# Reading the interface between a minibinder and a ThiS family protein

The starting design is a helical minibinder of 93 residues that lays its first two helices against its target, a bacterial ThiS family protein. The structures and binding outcomes here are all predictions, with no measured affinities behind them.

Target sequence: MLGRNERMVVNVRLFGILAILAGERMVAFEMESGATLGDVITGLGKRFGREFVDRIFRIPGEMHSYCQVFVNDAQVNDLDVELKCNGSPAEVGIILLMASEGG

Starting design: MSEEERERERRLRRSLASIISYLIYLADVVQDIVNGRPHTSNMVEWIKRKGREFVEETVPRILREESPEERERVVEAARRIVEEQIRKAEAAQ

Backbone model:
């Protein structure tokens, strides 16, 4: 009843290798109200392919430790978090800073 | 030049390439931040932490088989580069 939106816009900023793999630095999705971060990443995988998703996940459901997601400036580690839109698009940023633990 | 010297040179070259690749990658991420929409402090703080971790922990680990003098020279050079990138990211806030 309250707060039900039919559709919402999610803007995803991609940095570094993710932007290279996608060929884009900003990607927009139109999603149903109640969409989660996991839904957004699933959409990215459908659009850009498996190599893209493999850079985010160490194993299914577990992101690499050097991968950080930001939702409206909040650091988010929970794929089940619901994205919220208060009259403007939800903003998602995904950054990889690989090799911080490499030898 | 001996074979041992050639092997040391190849190992050092590989290590430096790895370090340089990371620094170029970090600079690219920071440039995207500078050229993009205004950023929040949380993203910048995360980048600062990861960049400093690379300099102080990862670079010495990559160069653990090199002389202490060579290791410190590379750490100092990497530190200067990372701190400049951090300043750029902070200025874009």
């Amino acid at each position: 009843m309250l707060g039900r939106n039919e559709r919402m816009v999610v803007n995803v900023r991609l940095f570094g290798i993710l932007a290279i793999l996608a060929g884009e630095r900003m990607v927009a999705f139109e999603m149903e109200s109640g969409a989660t971060l996991g839904d957004v990443i699933t959409g990215l995988g459908k659009r850009f392919g498996r190599e893209f998703v493999d850079r985010i996940f160490r194993i299914p459901g577990e992101m690499h430790s050097y991968c950080q997601v930001f939702v409206n400036d909040a650091q988010v580690n929970d794929l089940d978090v619901e994205l919220k839109c208060n009259g403007s698009p939800a903003e998602v940023g995904i950054i990889l800073l690989m090799a911080s633990e490499g030898g | 030049m001996s074979e041992e010297e050639r092997e040391r040179e190849r190992r050092l070259r590989r290590s430096l390439a790895s370090i340089i690749s990371y620094l170029i990658y970090l600079a690219d991420v920071v440039q995207d931040i500078v050229n993009g929409r205004p950023h929040t402090s949380n993203m910048v703080e995360w980048i600062k932490r990861k960049g400093r971790e690379f300099v102080e922990e990862t670079v010495p680990r990559i160069l653990r088989e090199e002389s202490p003098e060579e290791r410190e020279r590379v750490v100092e050079a990497a530190r200067r580069i990372v701190e400049e990138q951090i300043r750029k990211a902070e200025a874009a806030q």

On binder helix 1, V29 and I33 cover target F15, Y22 and L26 meet target M98 and L97 respectively, and D32 forms a salt bridge with target R25. On helix 2, M43, W46, I47 and K50 spread over a largely hydrophobic surface that includes target F15, F70, I95 and L97. Near the turn between the helices, binder T40 and N42 hydrogen-bond to target D73.

## The hydrophobic face and its rim

What happens when I33R puts an arginine on helix 1? Predicted affinity decreases sharply, and the starting design remains the running best. Binder I33 rests against target F15, whereas the mutant cannot be placed on the target with any confidence. A long, charged side chain is probably a poor replacement for a compact hydrophobic one beside this ring.

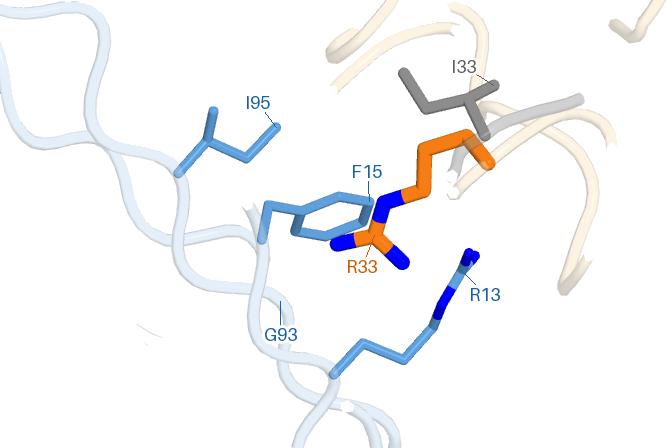
I33R is overlaid on the earlier design's pose, with the old side chain in gray, the new one in orange, and target R13, F15, G93 and I95 in blue. Throughout, dashed lines are the polar contacts of just the one model drawn; only those that persist from model to model count as bonds in the text.

How about I47V, on helix 2? Predicted binding is much weaker. The isoleucine reaches target L97, and the valine mutant has no reliable binding arrangement. Only one carbon is removed, which suggests that reach matters here as well as hydrophobicity.

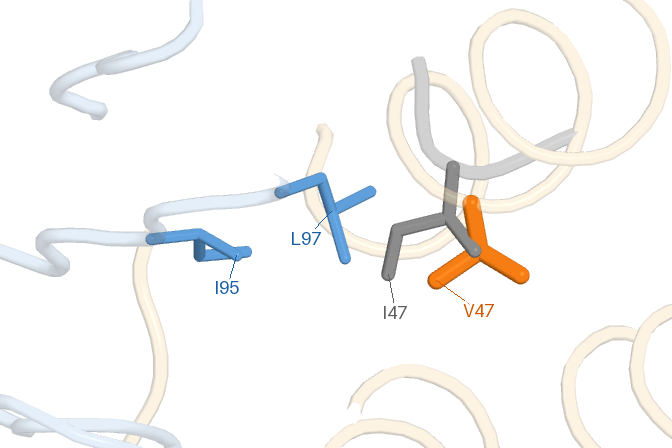
I47V is laid onto the earlier pose beside target I95 and L97.

Does E53A, farther along helix 2, make a difference? Predicted affinity is essentially unchanged, and the substitution is left behind. Neither glutamate nor alanine keeps in contact with the target, so the charge seems to matter little.

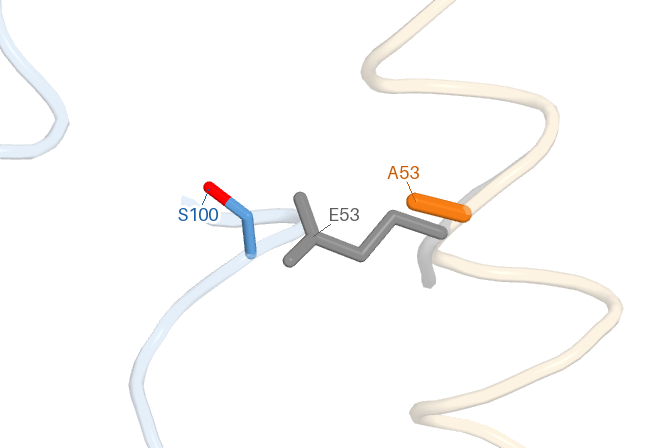
E53A appears with target S100.

## Along the target's C-terminal stretch

What should we expect from Y25Q, in the middle of helix 1? Predicted affinity increases greatly, and this mutant becomes the running best. The tyrosine lies against target G16, I17, L96 and L97 and hydrogen-bonds to the backbone of I17 and L96. Glutamine exchanges all of that for a hydrogen bond to the backbone of target M98.

Elsewhere, binder Y22 gains target L97, binder V29 gains target I95 and binder F54 gains target A99, while binder K50 leaves target L97. Perhaps the bulky ring, for all its contacts, keeps the rest of the interface from settling.

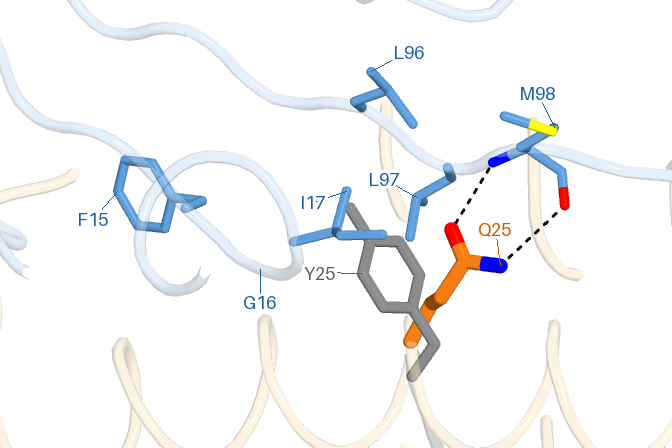
Y25Q is shown among target F15, G16, I17, L96, L97 and M98.

With Q25 in place, what does E57N do on helix 2? Predicted binding stays about level, so the running best stands. Position 57 does not engage the target in either form. A hydrogen bond appears between binder S18 and target S100, without evident benefit.

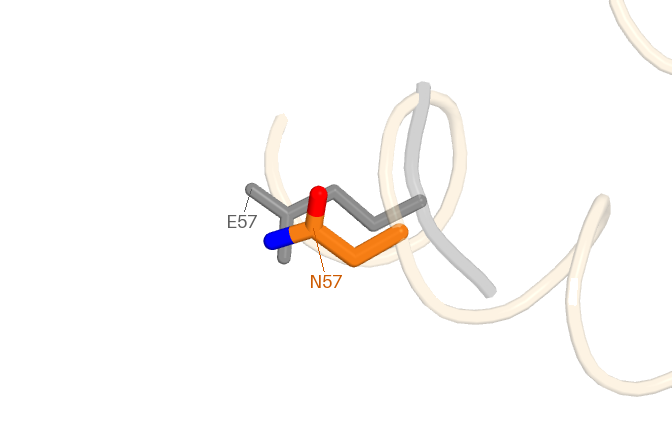
E57N is shown with no target residue near enough to draw.

Suppose we change helix 1 and a loop together, with S18H+L26D+R64Q? The mutant is predicted to bind far more weakly. In the running best, binder S18 grazes target S100 and E101, binder L26 leans on target L97, and binder R64 hydrogen-bonds to the backbone of target G103. The mutant's placement is too uncertain to compare. A carboxylate facing a leucine makes L26D a natural suspect, but this combination cannot assign the blame.

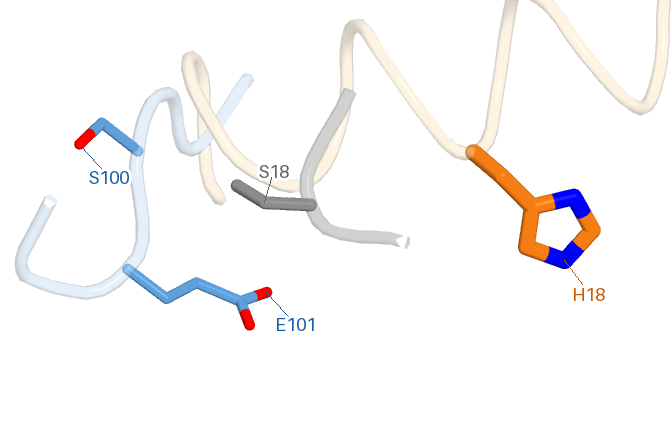
S18H is superimposed on the earlier pose near target S100 and E101.

How does M43F fare, near the start of helix 2? Predicted affinity decreases steeply. Both side chains contact target F15, F70 and I95, but in the mutant binder I47 loses target I95, while binder S18 gains a hydrogen bond to target S100. A flexible methionine may follow this surface more closely than a rigid ring, which could disturb its neighbours.

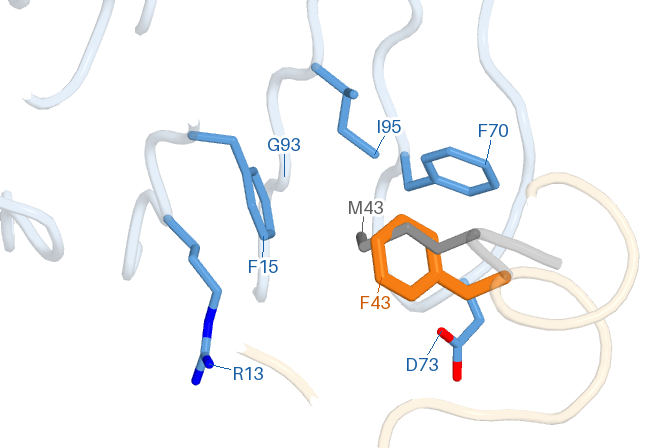
M43F is surrounded by target R13, F15, F70, D73, G93 and I95.

Back on helix 1, what follows from Q25D? There is little change in predicted affinity, and Q25 stays. Aspartate only brushes target L97 and lacks the bond to the target M98 backbone, and the hydrogen bond from binder T40 to target D73 also goes. Since glutamine's bond appears dispensable, the earlier gain at this position probably owes more to removing tyrosine.

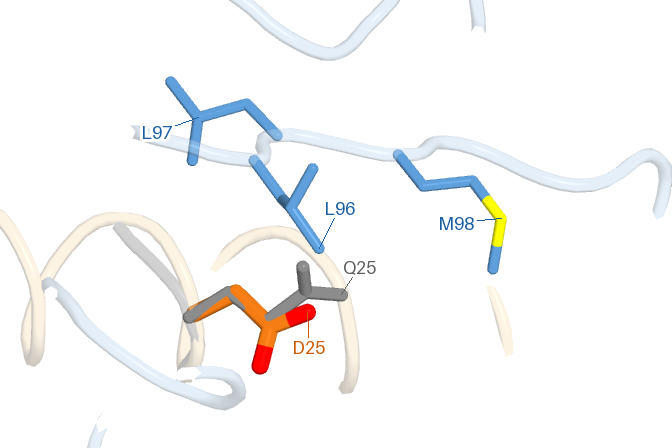
Q25D sits beside target L96, L97 and M98.

And Y22V, one helical turn away? Predicted binding is weaker. Tyrosine spans target L97, M98 and A99, while valine reaches only A99. Binder W46 picks up target Y66, and binder K50 bonds to the backbone of target S65, but these apparently do not make up for the ring's broad coverage.

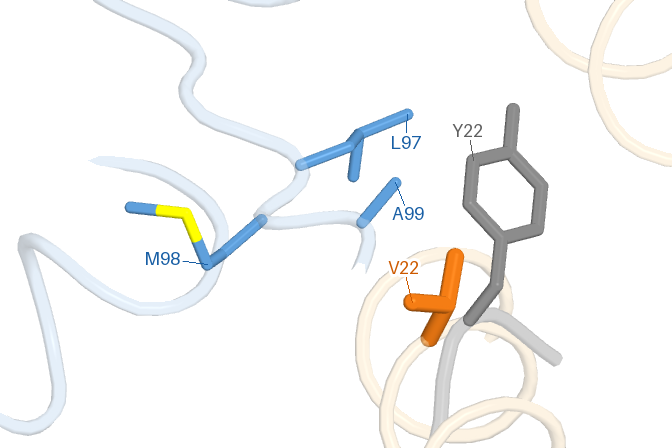
Y22V is shown with target L97, M98 and A99.

What does F54I bring to helix 2? It brings a large decrease in predicted affinity. Phenylalanine rests on target A99, isoleucine finds no lasting partner, and binder Y22 also loses target L97. The same new contacts with target Y66 and S65 appear as in Y22V. The rings at binder positions 22 and 54 may work together to hold this stretch of the target.

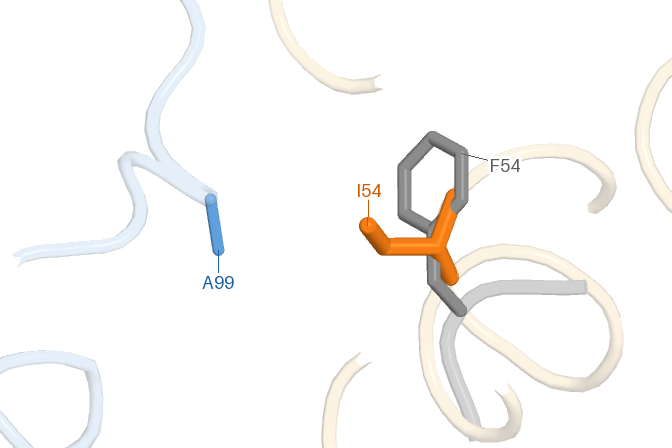
F54I is drawn with target A99.

## The surface around target F70

Where does S41P+W46A+E57N, all on helix 2, leave us? The mutant is predicted to bind more weakly. Binder W46 covers target Q68, F70, I95 and L97, of which alanine keeps only F70. Position 41 skims target D73 before and after, and position 57 remains uninvolved. E57N alone has little effect, so the lost tryptophan surface is a plausible cause, though it is not separated from the proline's influence.

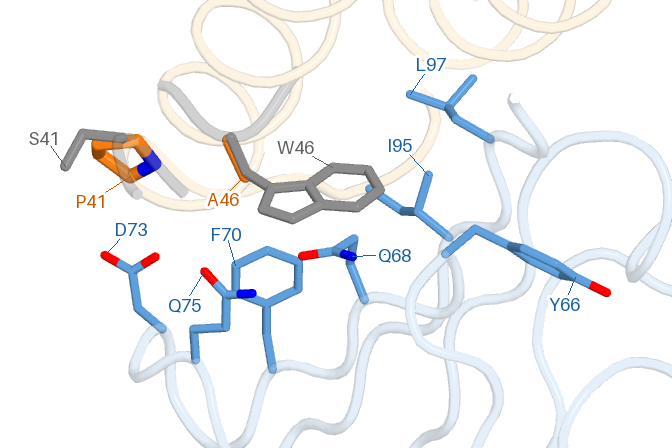
W46A and S41P appear with target Y66, Q68, F70, D73, Q75, I95 and L97.

What if the substitution is W46Y alone? Predicted binding is stronger, giving a new running best. Tyrosine keeps target Q68 and F70 but gives up I95 and L97 in this mutant, while binder K50 regains target L97. A smaller ring with a hydroxyl may suit the border between a glutamine and a phenylalanine while preserving coverage that alanine lacks, although the contacts do not settle the reason.

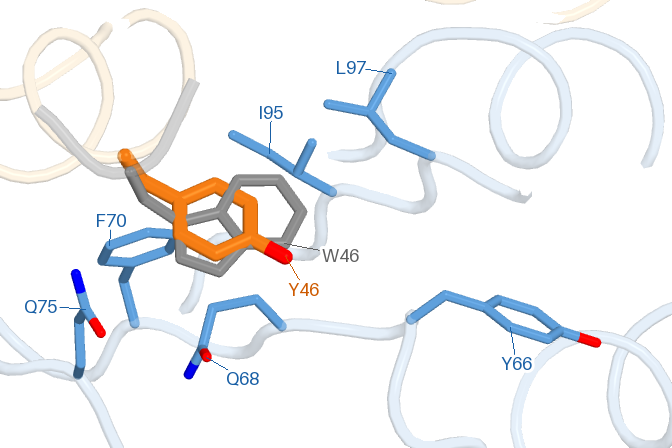
W46Y faces target Y66, Q68, F70, Q75, I95 and L97.

## The connecting loop and its flanking helices

What comes of reversing a charge with R37E, in the loop after helix 1? Predicted affinity increases, and E37 joins Q25 and Y46 in the running best. Binder R37 hydrogen-bonds to the backbone of target L14 and R25, but holds its positive charge close to that of R25. Glutamate loses those bonds and stays against target R25. No salt bridge is seen, so relief of repulsion is the likely explanation.

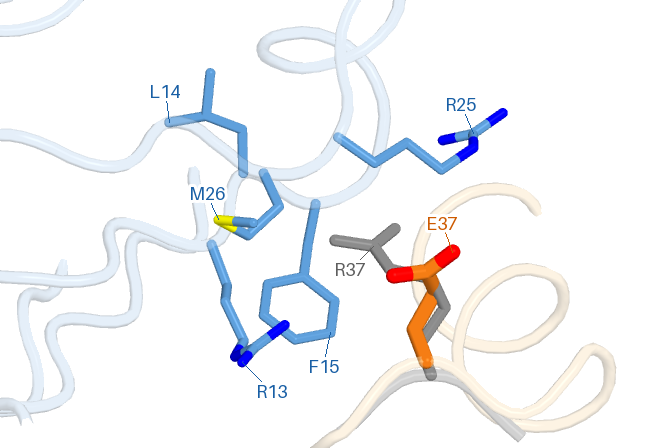
R37E is shown near target R13, L14, F15, R25 and M26.

How would you call D28L+S41P+P68E, with one substitution in each helix? This mutant is predicted to bind more tightly, and all three are carried forward. Binder D28 hardly reaches target G16 and I20, whereas leucine settles against both. Position 41 still only skims target D73, and position 68 has no persistent contact in either form. The added nonpolar contact is the most visible explanation, but D28L is not tested alone.

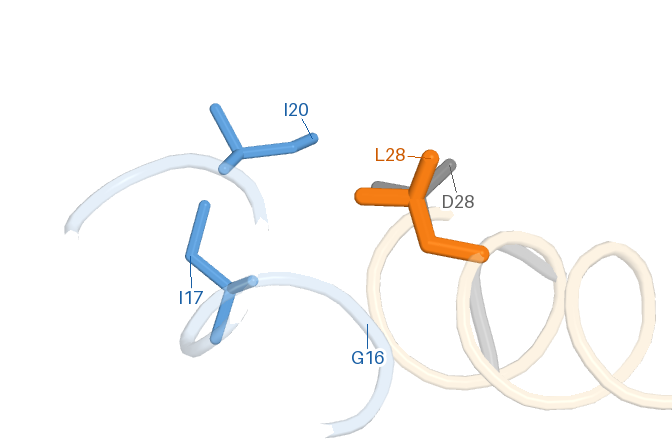
D28L lies next to target G16, I17 and I20.

Does R14L, earlier in helix 1, shift the balance? Predicted binding is much the same, and R14 is retained. The arginine has only a glancing contact with target G103, and leucine loses even that. There seems to be little here for a hydrophobic side chain to cover.

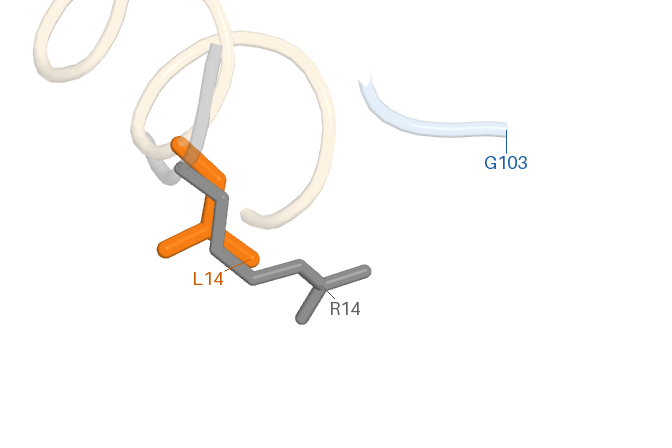
R14L is drawn with target G103.

Now that the surrounding design has changed, how does M43F behave? Predicted affinity decreases again, though less severely. The ring still meets target F15, F70 and I95, as methionine does. This time binder H39 loses target F15 and binder N42 loses target F70, while binder Q25 gains target L97. In both backgrounds, phenylalanine appears to keep its own contacts at its neighbours' expense.

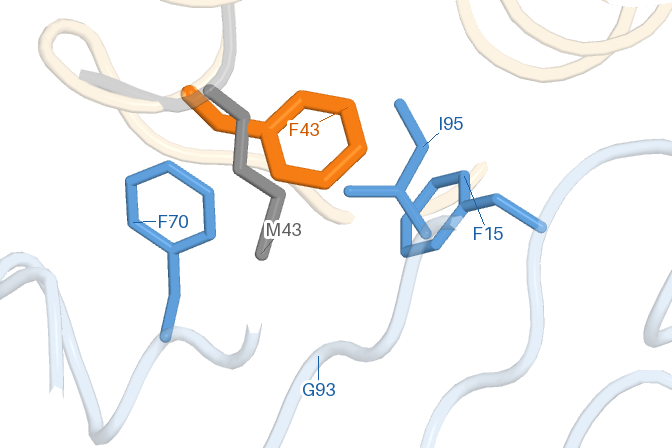
M43F is shown against target F15, F70, G93 and I95.

What does S18H do on its own in helix 1? Predicted affinity holds roughly steady, and the running best keeps serine. Binder S18 hydrogen-bonds to the backbone of target S100, which histidine merely brushes, and in the mutant binder Q25 gains packing against target M98. This points toward L26D or R64Q in the earlier triple mutant, though the background now differs.

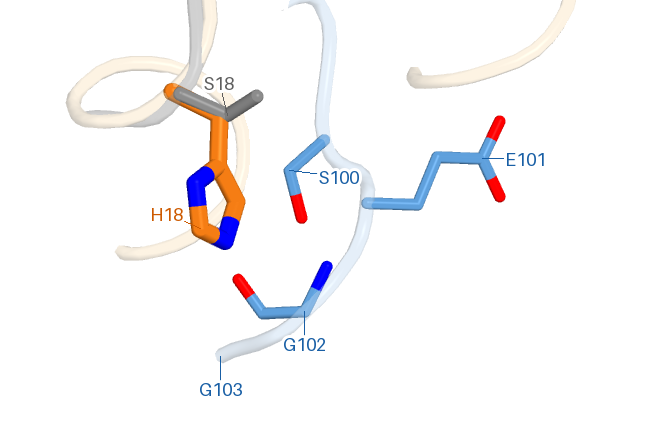
S18H appears alongside target S100, E101, G102 and G103.

What about P38K, in the connecting loop? The mutant is predicted to bind about as tightly as the running best and is not adopted. Proline rests against target R13. Lysine keeps that contact and adds a salt bridge to target E91, but also brings its positive charge near R13. Attraction and repulsion may roughly cancel.

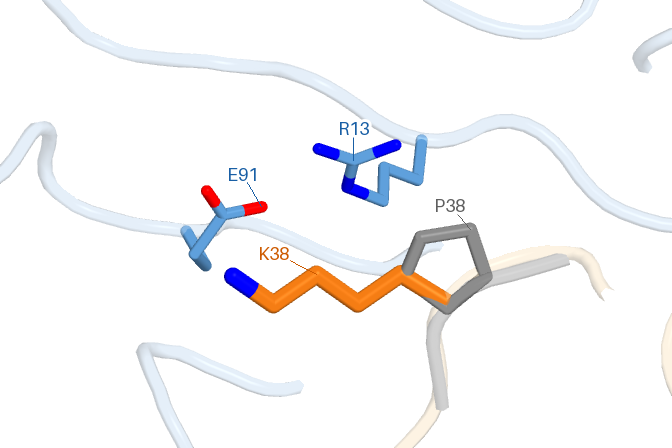
P38K is shown with target R13 and E91.

## The whole interface

The best design overall carries Y25Q+D28L+R37E+S41P+W46Y+P68E. Its predicted binding is far stronger than that of the starting design, and its interface is modelled with confidence.

Final design: MSEEERERERRLRRSLASIISYLIQLALVVQDIVNGEPHTPNMVEYIKRKGREFVEETVPRILREESEEERERVVEAARRIVEEQIRKAEAAQ

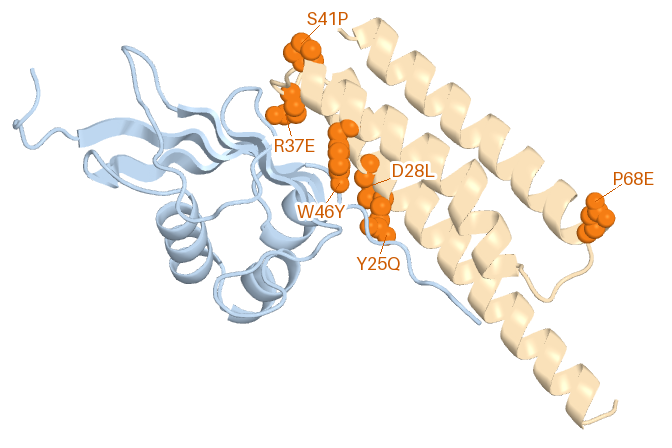
The final complex shows the target in pale blue and the binder in pale orange, with side chains that differ from the start as orange spheres.

What, then, does this target want from a binder? The predictions favor a closely fitted hydrophobic face over target F15, F70, I95 and L97, supplied in the final design by binder L26, V29, M43 and I47. They favor keeping I33, along with aromatic rings at binder positions 22 and 54 for target L97 through A99. Tyrosine is the best residue tried at binder position 46, where in the final complex it meets target Q68, F70 and I95. Binder position 25 does better with a modest polar side chain, glutamine or aspartate, than with tyrosine.

At the rim, the predictions favor glutamate over arginine at binder position 37, beside target R25. Leucine at binder position 28 probably helps near target I20, though that evidence comes from a combined mutant. The single substitutions tried at binder positions 14, 18, 38, 53 and 57 make little difference.

On the binder, the predictions argue against arginine at 33, a shorter side chain at 47, phenylalanine at 43, and branched aliphatic residues in place of the rings at 22 and 54. With less certainty, they also argue against aspartate at 26 and alanine at 46.